The binder covered a largely helical surface on an archaeal DsrE family protein, where a small hydrophobic patch lay among many acidic side chains and a few basic ones. It was an antibody Fv, and each trial compared a mutant with the best design so far, the parent. All structures and outcomes here were computed, and none was measured.

The target sequence: MTDKKDLLVIISSSDREKILTALMYARNTHKYEWMGKVRVVFFGPAQRVLVDDAEIASEVDSMVTMVEPVACKYISDRDDLSEMTSKIGVRVEYVGTIIADYINRGFVPMVW

The starting Fv: VH: EVTLKESGPALVKPTQTLTLTCTFSGFSSSFEYIAVGWIRQPPGKALEWLANISVQDRKYYNPSLKNRLTISKDTSKNQVVLTMTNMDPVDTATYYCARIMLSALYVWGQGTMVTVSS VL: DIQMTQSPSSLSASVGDRVTITCLASEDIKKLLAWYQQKPGKAPKLLIYASSKLQSGVPSRFSGSGSGTDYTLTISSLQPEDFATYYCQQSKSRPMTFGGGTKVEIK

Predicted structure:
């Protein structure tokens, strides 16, 4: 069993505990090598919570090099989140093609 | 670029209800998803948190004042309103509103002084 | 409620001095701590968030450190414009609570 699947964690929920659980799973999956590469995309209401909540922002900041997080540029610009999102260490990009590219490269998507 | 300004009465009589308004400007999009806190400072004393409203419109109040405070958001006017009932001379303070980001009071208004006396 | 004990309540210092202000939390706040500067007659201004992250436009002589229950604000070389009152504030749990403040005065 040499080829672990790569994981794409898409975090959309505005529920604080659900976001923290998704991040814990992404971190542990990377740390314990349960799967291959782990990547995180913030897409939806979670993006507003990311800039509001210091615990979530701090957790994400500590994982930037592990999971290379990205947040949706459309939502970030619409809600004036882009500057703070980037300050946390999260890239701000149009994520539709990014998500598709991950999936086409064999990443298994998991939505939270 | 986001700015906040408090408005309300400078003088309130004991037992009256204080209504303070925090008006936001400088937004490029919807005010709907802004977290706001209210803080007061009696003359020469420390800062005291009063209330905040989260980006999900959850409302949180200082327990020592819990039955006296109400916070609400009016997105059509870019305003957050604080109401405090049964005012007393000990409530004399400068009242501030602030935008909350990263669980910190990121941008503050200039403050408004409220004096409670007969 | 998480209690924040800030010390000292006041201090006197000269321009160029290294100044250290301490906040002790009654329980682990997981670095969810901010520092504010307030000059007389002015609104407070955010200096440091998340224990050690410097707000934009804040001079590099300000730094924050700490973890668990013990947190410190340091001014490496005090400037004339740094004479003010400083407050810490925890955001780990509600209600948010402030320290009692530290007034930094000219010696």
């Amino acid at each position: 069993m040499t080829d672990k699947k790569d994981l794409l964690v898409i975090i959309s929920s505005s529920d604080r505990e659900k976001i923290l659980t998704a991040l814990m799973y992404a971190r542990n999956t990377h740390k314990y090598e349960w799967m291959g590469k782990v990547r995180v995309v913030f897409f939806g209401p979670a993006q507003r919570v990311l800039v509001d909540d210091a615990e979530i922002a701090s957790e994400v900041d500590s994982m930037v090099t592990m999971v290379e997080p990205v947040a949706c540029k459309y939502i970030s610009d619409r809600d004036d989140l882009s500057e703070m999102t980037s300050k946390i260490g999260v890239r701000v990009e149009y994520v539709g093609t990014i998500i598709a590219d991950y999936i086409n490269r064999g990443f298994v998507p998991m939505v939270w | 670029e986001v700015t906040l300004k408090e408005s309300g009465p400078a003088l309130v009589k004991p037992t009256q209800t204080l209504t303070l308004t925090c008006t936001f400007s400088g937004f490029s999009s919807s005010f709907e998803y802004i977290a706001v806190g209210w803080i007061r400072q009696p003359p020469g004393k420390a800062l005291e948190w009063l209330a905040n409203i989260s980006v999900q419109d959850r409302k949180y109040y200082n327990p020592s004042l819990k039955n006296r405070l109400t916070i609400s958001k009016d997105t059509s006017k870019n305003q957050v309103v604080l109401t405090m009932t049964n005012m007393d001379p000990v409530d004399t303070a400068t009242y501030y509103c602030a935008r909350i980001m990263l669980s910190a009071l990121y941008v503050w208004g200039q403050g408004t002084m409220v004096t409670v006396s007969s | 409620d998480i209690q924040m004990t800030q010390s000292p309540s006041s201090l006197s210092a000269s321009v160029g001095d290294r100044v250290t202000i301490t906040c002790l939390a009654s329980e682990d706040i997981k670095k969810l701590l901010a520092w504010y500067q307030q000059k007389p007659g002015k609104a407070p201004k955010l200096l440091i968030y998340a224990s050690s992250k410097l707000q934009s436009g804040v001079p590099s002589r300000f730094s924050g450190s700490g973890s668990g229950t013990d947190y410190t604000l340091t001014i490496s070389s005090l400037q004339p414009e740094d004479f003010a009152t400083y407050y810490c504030q925890q955001s780990k749990s509600r209600p948010m609570t402030f320290g009692g403040g530290t007034k930094v005065e000219i010696k």

Binder residues carry H: for the heavy chain or L: for the light, and target residues have no prefix. Numbering is sequential along each chain, not by an antibody scheme.

In the starting model, CDR-H3 lay across the hydrophobic V51, M84 and I88. The other heavy-chain loops reached S14, R48, D52 and D80, while the light chain met A54, E55, D61 and K87.

## Trial 1: H:S29I

With H:S29I in CDR-H1, predicted affinity was lower. The serine had only grazed R78, D79 and D80, and the mutant could not be placed reliably. A branched hydrophobic side chain may have suited that charged stretch poorly.

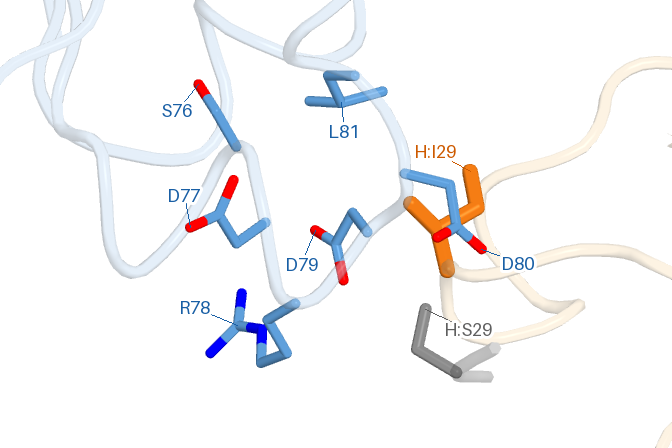
H:S29I laid onto the parent's pose near R78, D79 and D80, with the old side chain gray, the new one orange and target residues blue. Here and below, any dashes link polar atoms that lie close in one sampled model; only those that persist from model to model count as bonds in the text.

## Trial 2: H:L102N

H:L102N in CDR-H3 left predicted affinity about the same, so leucine stayed. Leucine had packed against V51, M84 and I88, with backbone hydrogen bonds to V51 and D52. Asparagine kept the V51 bond and rested against A54 and M84. New contacts elsewhere, including hydrogen bonds from H:Y106 and L:S56 to E83, may have offset the losses.

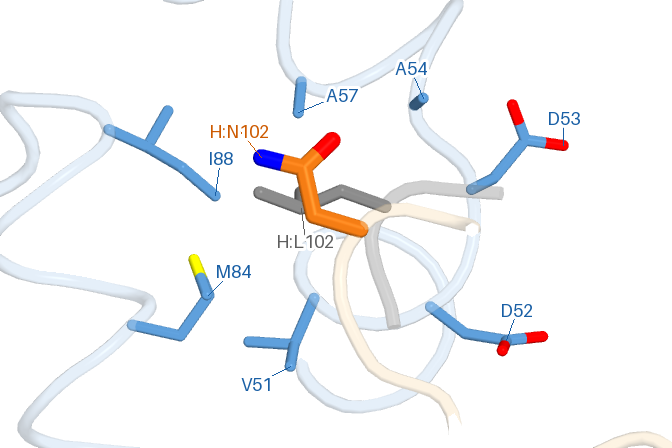
H:L102N with V51, D52, A54, M84 and I88.

## Trial 3: H:Y33D

The modelled interaction got far weaker with H:Y33D. This CDR-H1 tyrosine had lain against R48, and with aspartate no dependable binding geometry emerged. Although an acid can pair with arginine, it apparently could not replace the ring's broad surface.

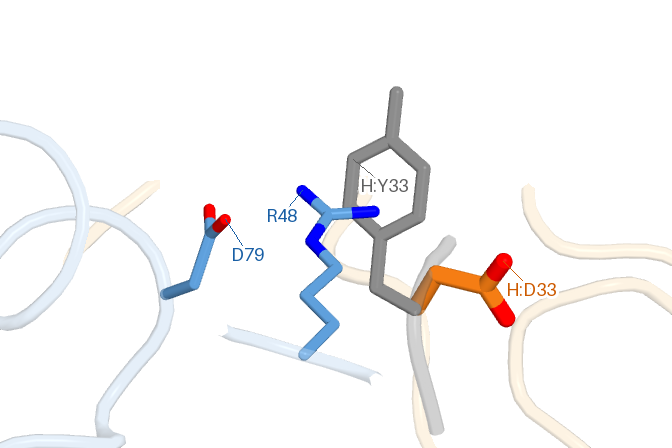
H:Y33D beside R48 and D79.

## Trial 4: H:Q56S

In CDR-H2, H:Q56S was computed to be roughly neutral and was not kept. Glutamine had hydrogen-bonded to the backbone of S14, whereas the shorter serine found no lasting partner. That bond seemed to contribute little.

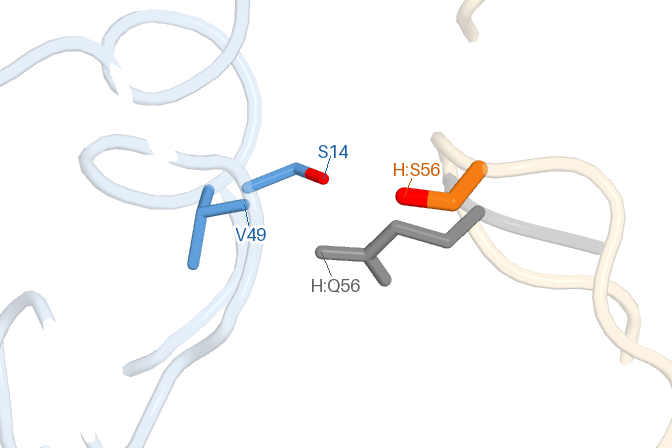
H:Q56S near S14 and V49.

## Trial 5: L:L32Y

The L:L32Y mutant was expected to be a weaker binder. The CDR-L1 leucine had nestled against A54 and E55. Tyrosine may have been too large there, though the mutant's placement was too uncertain to show it.

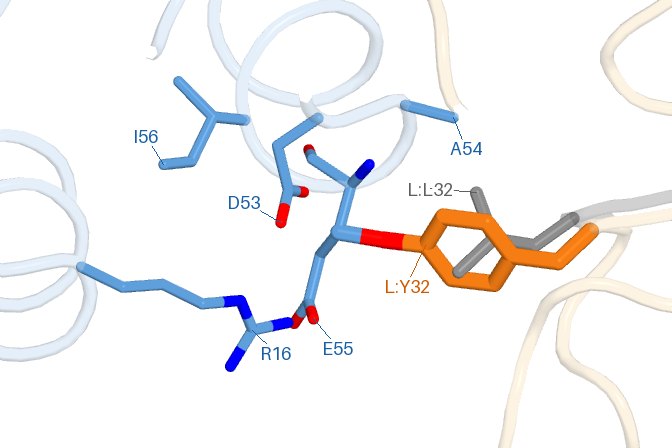
L:L32Y alongside D53, A54 and E55.

## Trial 6: H:Y106N

H:Y106N was predicted to destabilize the complex. This CDR-H3 tyrosine had covered M84 and hydrogen-bonded to K87. The mutant gave no trustworthy pose, but asparagine was plausibly too short to do both jobs.

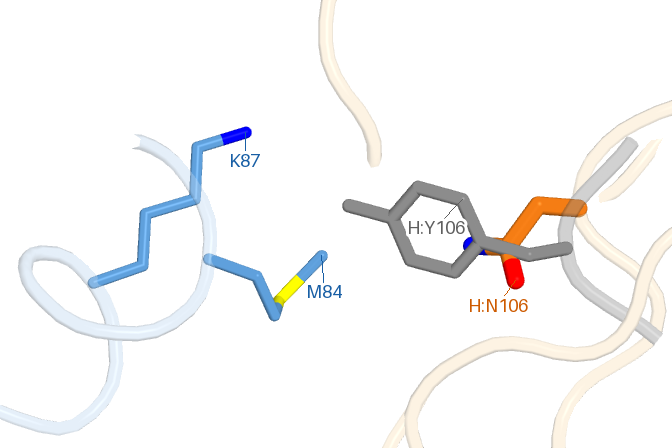
H:Y106N next to M84 and K87.

## Trial 7: H:A104M

Predicted affinity was far higher with H:A104M, which became the parent. Neither alanine nor methionine at this CDR-H3 position held a steady target contact, and packing was lost between H:S103 and A54 and between L:Y49 and K87. The contacts did not explain the gain. Methionine might have supported the loop from within the antibody.

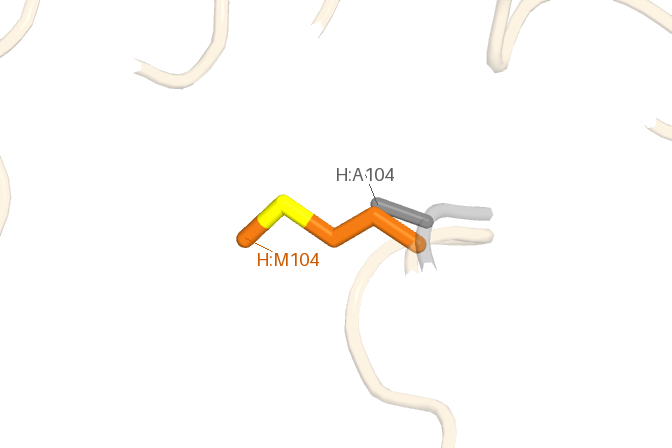
H:A104M, with no target residue close enough to draw.

## Trial 8: H:Y33E

H:Y33E was computed to be highly unfavorable. In this parent the tyrosine leaned on both R48 and D79, while the glutamate mutant could not be positioned with confidence. Both acids had now fared badly, suggesting that the ring mattered, or that negative charge was unwelcome near D79.

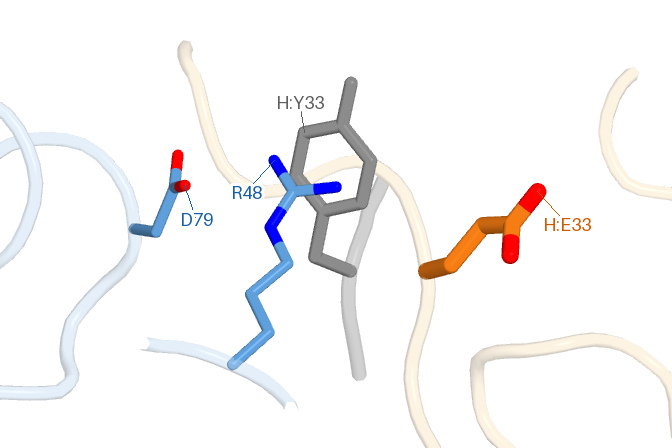
H:Y33E with R48 and D79.

## Trial 9: H:S103N

The modelled interaction got stronger with H:S103N in CDR-H3, and the mutation was carried forward. Asparagine kept the backbone-to-backbone bond with D52 but gave up serine's other hydrogen bonds, to the backbone of D52 and A54. Neighboring H:L102 traded packing on I88 for A54 and lost its own D52 bond. The loop may have settled differently, but these contacts offered no clear reason for the gain.

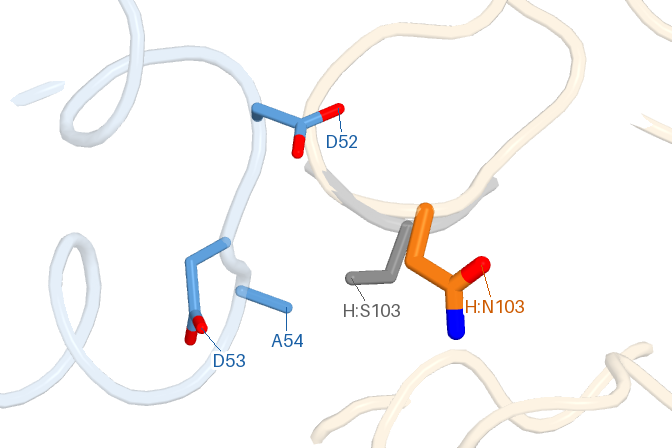
H:S103N beside D52, D53 and A54.

## Trial 10: H:D57N

H:D57N in CDR-H2 was predicted to stabilize the complex, and it joined the parent. Neither residue touched the target consistently, so direct contacts gave no explanation. Removing a negative charge may have eased longer-range repulsion from this acidic surface.

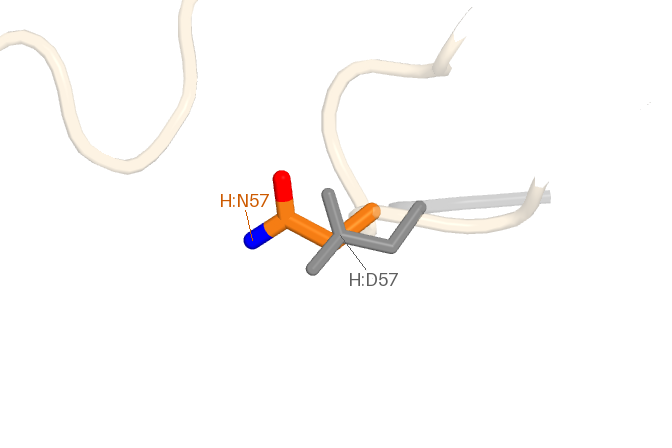
H:D57N, with no target residue near enough to show.

## Trial 11: H:Y106I

With H:Y106I, predicted affinity was much lower. Tyrosine had packed against M84 and, in this parent, hydrogen-bonded to E83. Isoleucine merely brushed M84, and among other rearrangements H:N103 lost its backbone bond to D52. Taken with the asparagine result, this suggested that the position needed the reach of a ring with a polar tip.

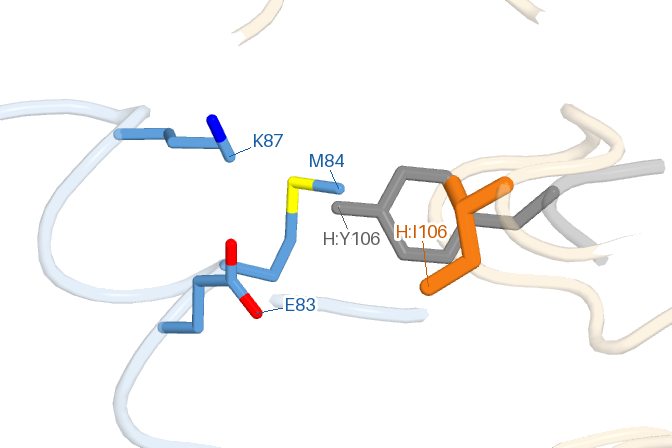
H:Y106I near E83, M84 and K87.

## Trial 12: H:V55K

H:V55K was expected to give a much weaker binder. The CDR-H2 valine had fitted against R48 and D52, whereas lysine only skimmed them, and hydrogen bonds to S14, D77 and R78 disappeared elsewhere. Even on an acidic target, a long cation probably made a poor substitute for a compact side chain beside R48.

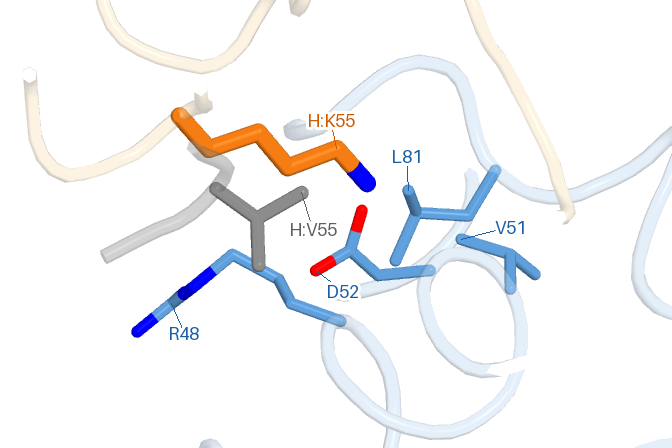
H:V55K among R48, V51, D52 and L81.

## Trial 13: H:L102Y

H:L102Y made the modelled interaction far weaker. Tyrosine kept contact with A54 and M84 and reached A57, but lost the V51 packing and D52 backbone bond that leucine made in this parent. The salt bridge from L:K30 to E55 also went. Asparagine had shed the same V51 and D52 contacts without a predicted penalty, so bulk was the likelier problem.

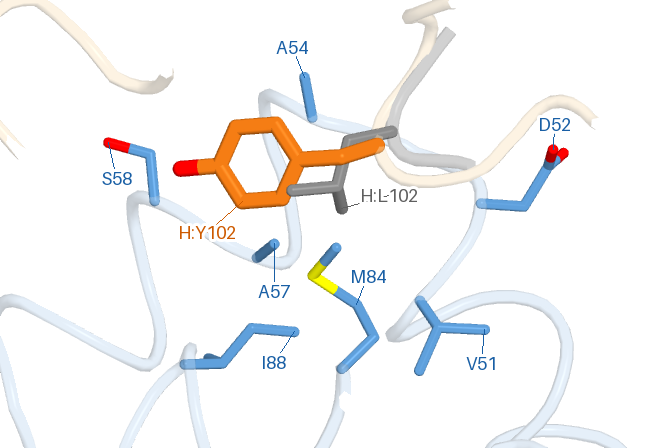
H:L102Y with V51, D52, A54, A57 and M84.

## Trial 14: H:R99H

At the base of CDR-H3, H:R99H was computed to be unfavorable. Arginine had engaged D80 through a salt bridge, packing and a hydrogen bond to its backbone. Histidine, shorter and mostly uncharged, made no persistent contact. New CDR-H1 bonds to D80 and R78 apparently did not make up the difference.

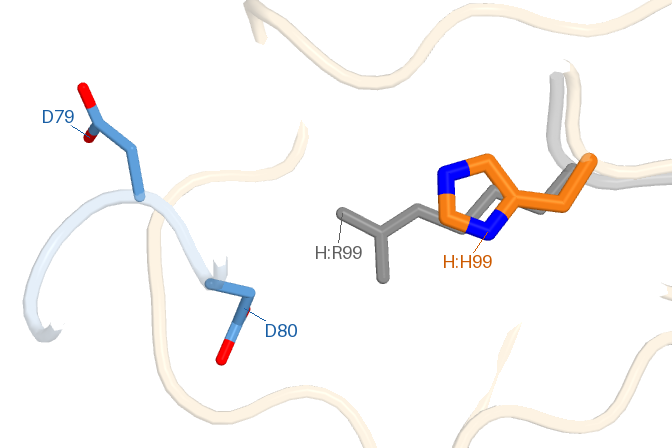
H:R99H next to D79 and D80.

## Trial 15: H:Q56N

Predicted affinity hardly moved with H:Q56N, and the parent was retained. Glutamine had bonded to both the backbone and side chain of S14, and asparagine held neither bond. As with serine, the link to S14 appeared dispensable.

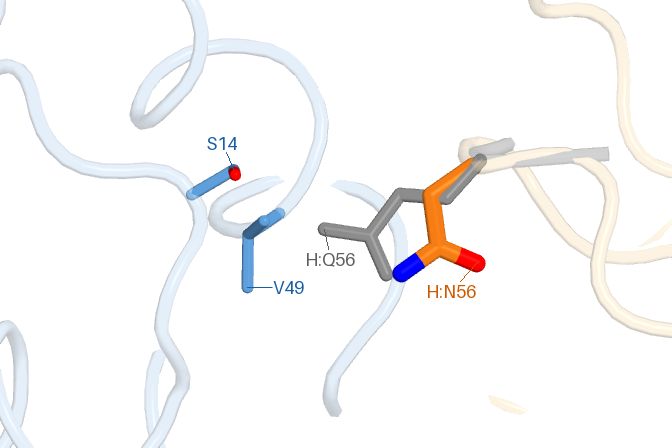
H:Q56N alongside S14 and V49.

## Trial 16: H:N103E

H:N103E was predicted to destabilize the complex severely. Asparagine's backbone bond to D52 gave way to a glancing contact, and H:S30 lost its backbone bond to R78. Since neutral serine and asparagine both held on to D52, repulsion between the two acids was a reasonable inference.

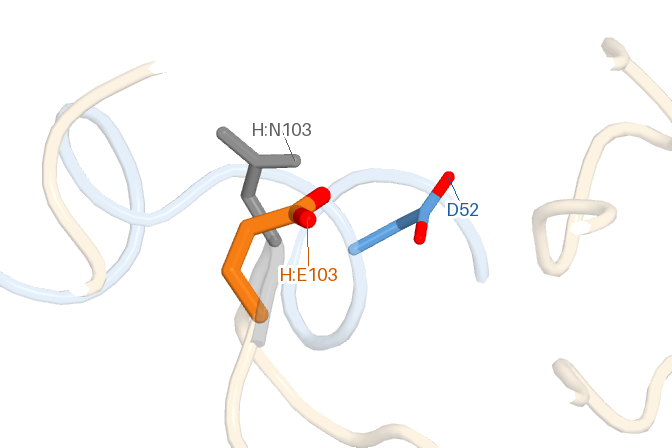
H:N103E beside D52.

## The resulting design and what the target wanted

The best design came from trial 10 and carried H:A104M, H:S103N and H:D57N. Its predicted affinity was far higher than that of the start, and its interface was modelled with confidence.

The final Fv: VH: EVTLKESGPALVKPTQTLTLTCTFSGFSSSFEYIAVGWIRQPPGKALEWLANISVQNRKYYNPSLKNRLTISKDTSKNQVVLTMTNMDPVDTATYYCARIMLNMLYVWGQGTMVTVSS VL: DIQMTQSPSSLSASVGDRVTITCLASEDIKKLLAWYQQKPGKAPKLLIYASSKLQSGVPSRFSGSGSGTDYTLTISSLQPEDFATYYCQQSKSRPMTFGGGTKVEIK

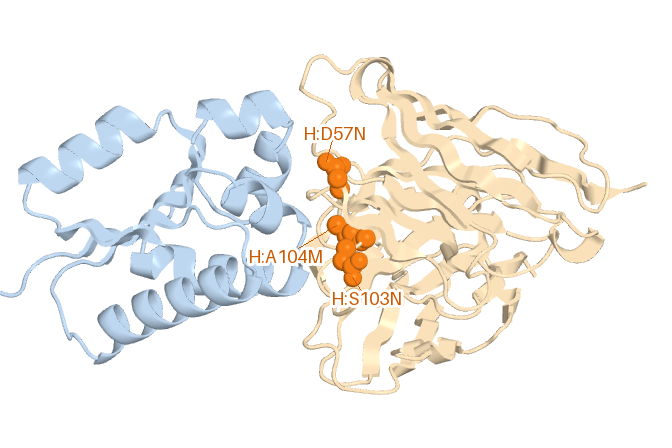
The whole final complex, with the target pale blue, the binder pale orange and the side chains of H:D57N, H:S103N and H:A104M as orange spheres.

In this model, CDR-H3 carried the center of the interface. H:M101 and H:L102 covered V51 and M84, while the loop's backbone bonded to V51 and D52. Around it, L:K30, L:K53 and L:R94 formed salt bridges with E55, D61 and D52, respectively, although those three positions were never mutated.

The predictions favored tyrosine at H:33 against R48 and at H:106 against M84 and E83, a compact valine at H:55, and arginine at H:99 to reach D80. They accepted a medium-sized leucine or asparagine at H:102 and each polar residue tried at H:56. They preferred neutral asparagine at H:103 and, away from direct contact, methionine at H:104 and asparagine at H:57.

By the same predictions, the things to avoid were acids at H:33 and H:103, bulky rings at H:102 and L:32, lysine at H:55, isoleucine at H:29, and loss of the H:Y106 ring or the H:R99 salt bridge. Overall, they favored a binder that fitted the hydrophobic patch without crowding it and kept negative charge away from the acidic rim.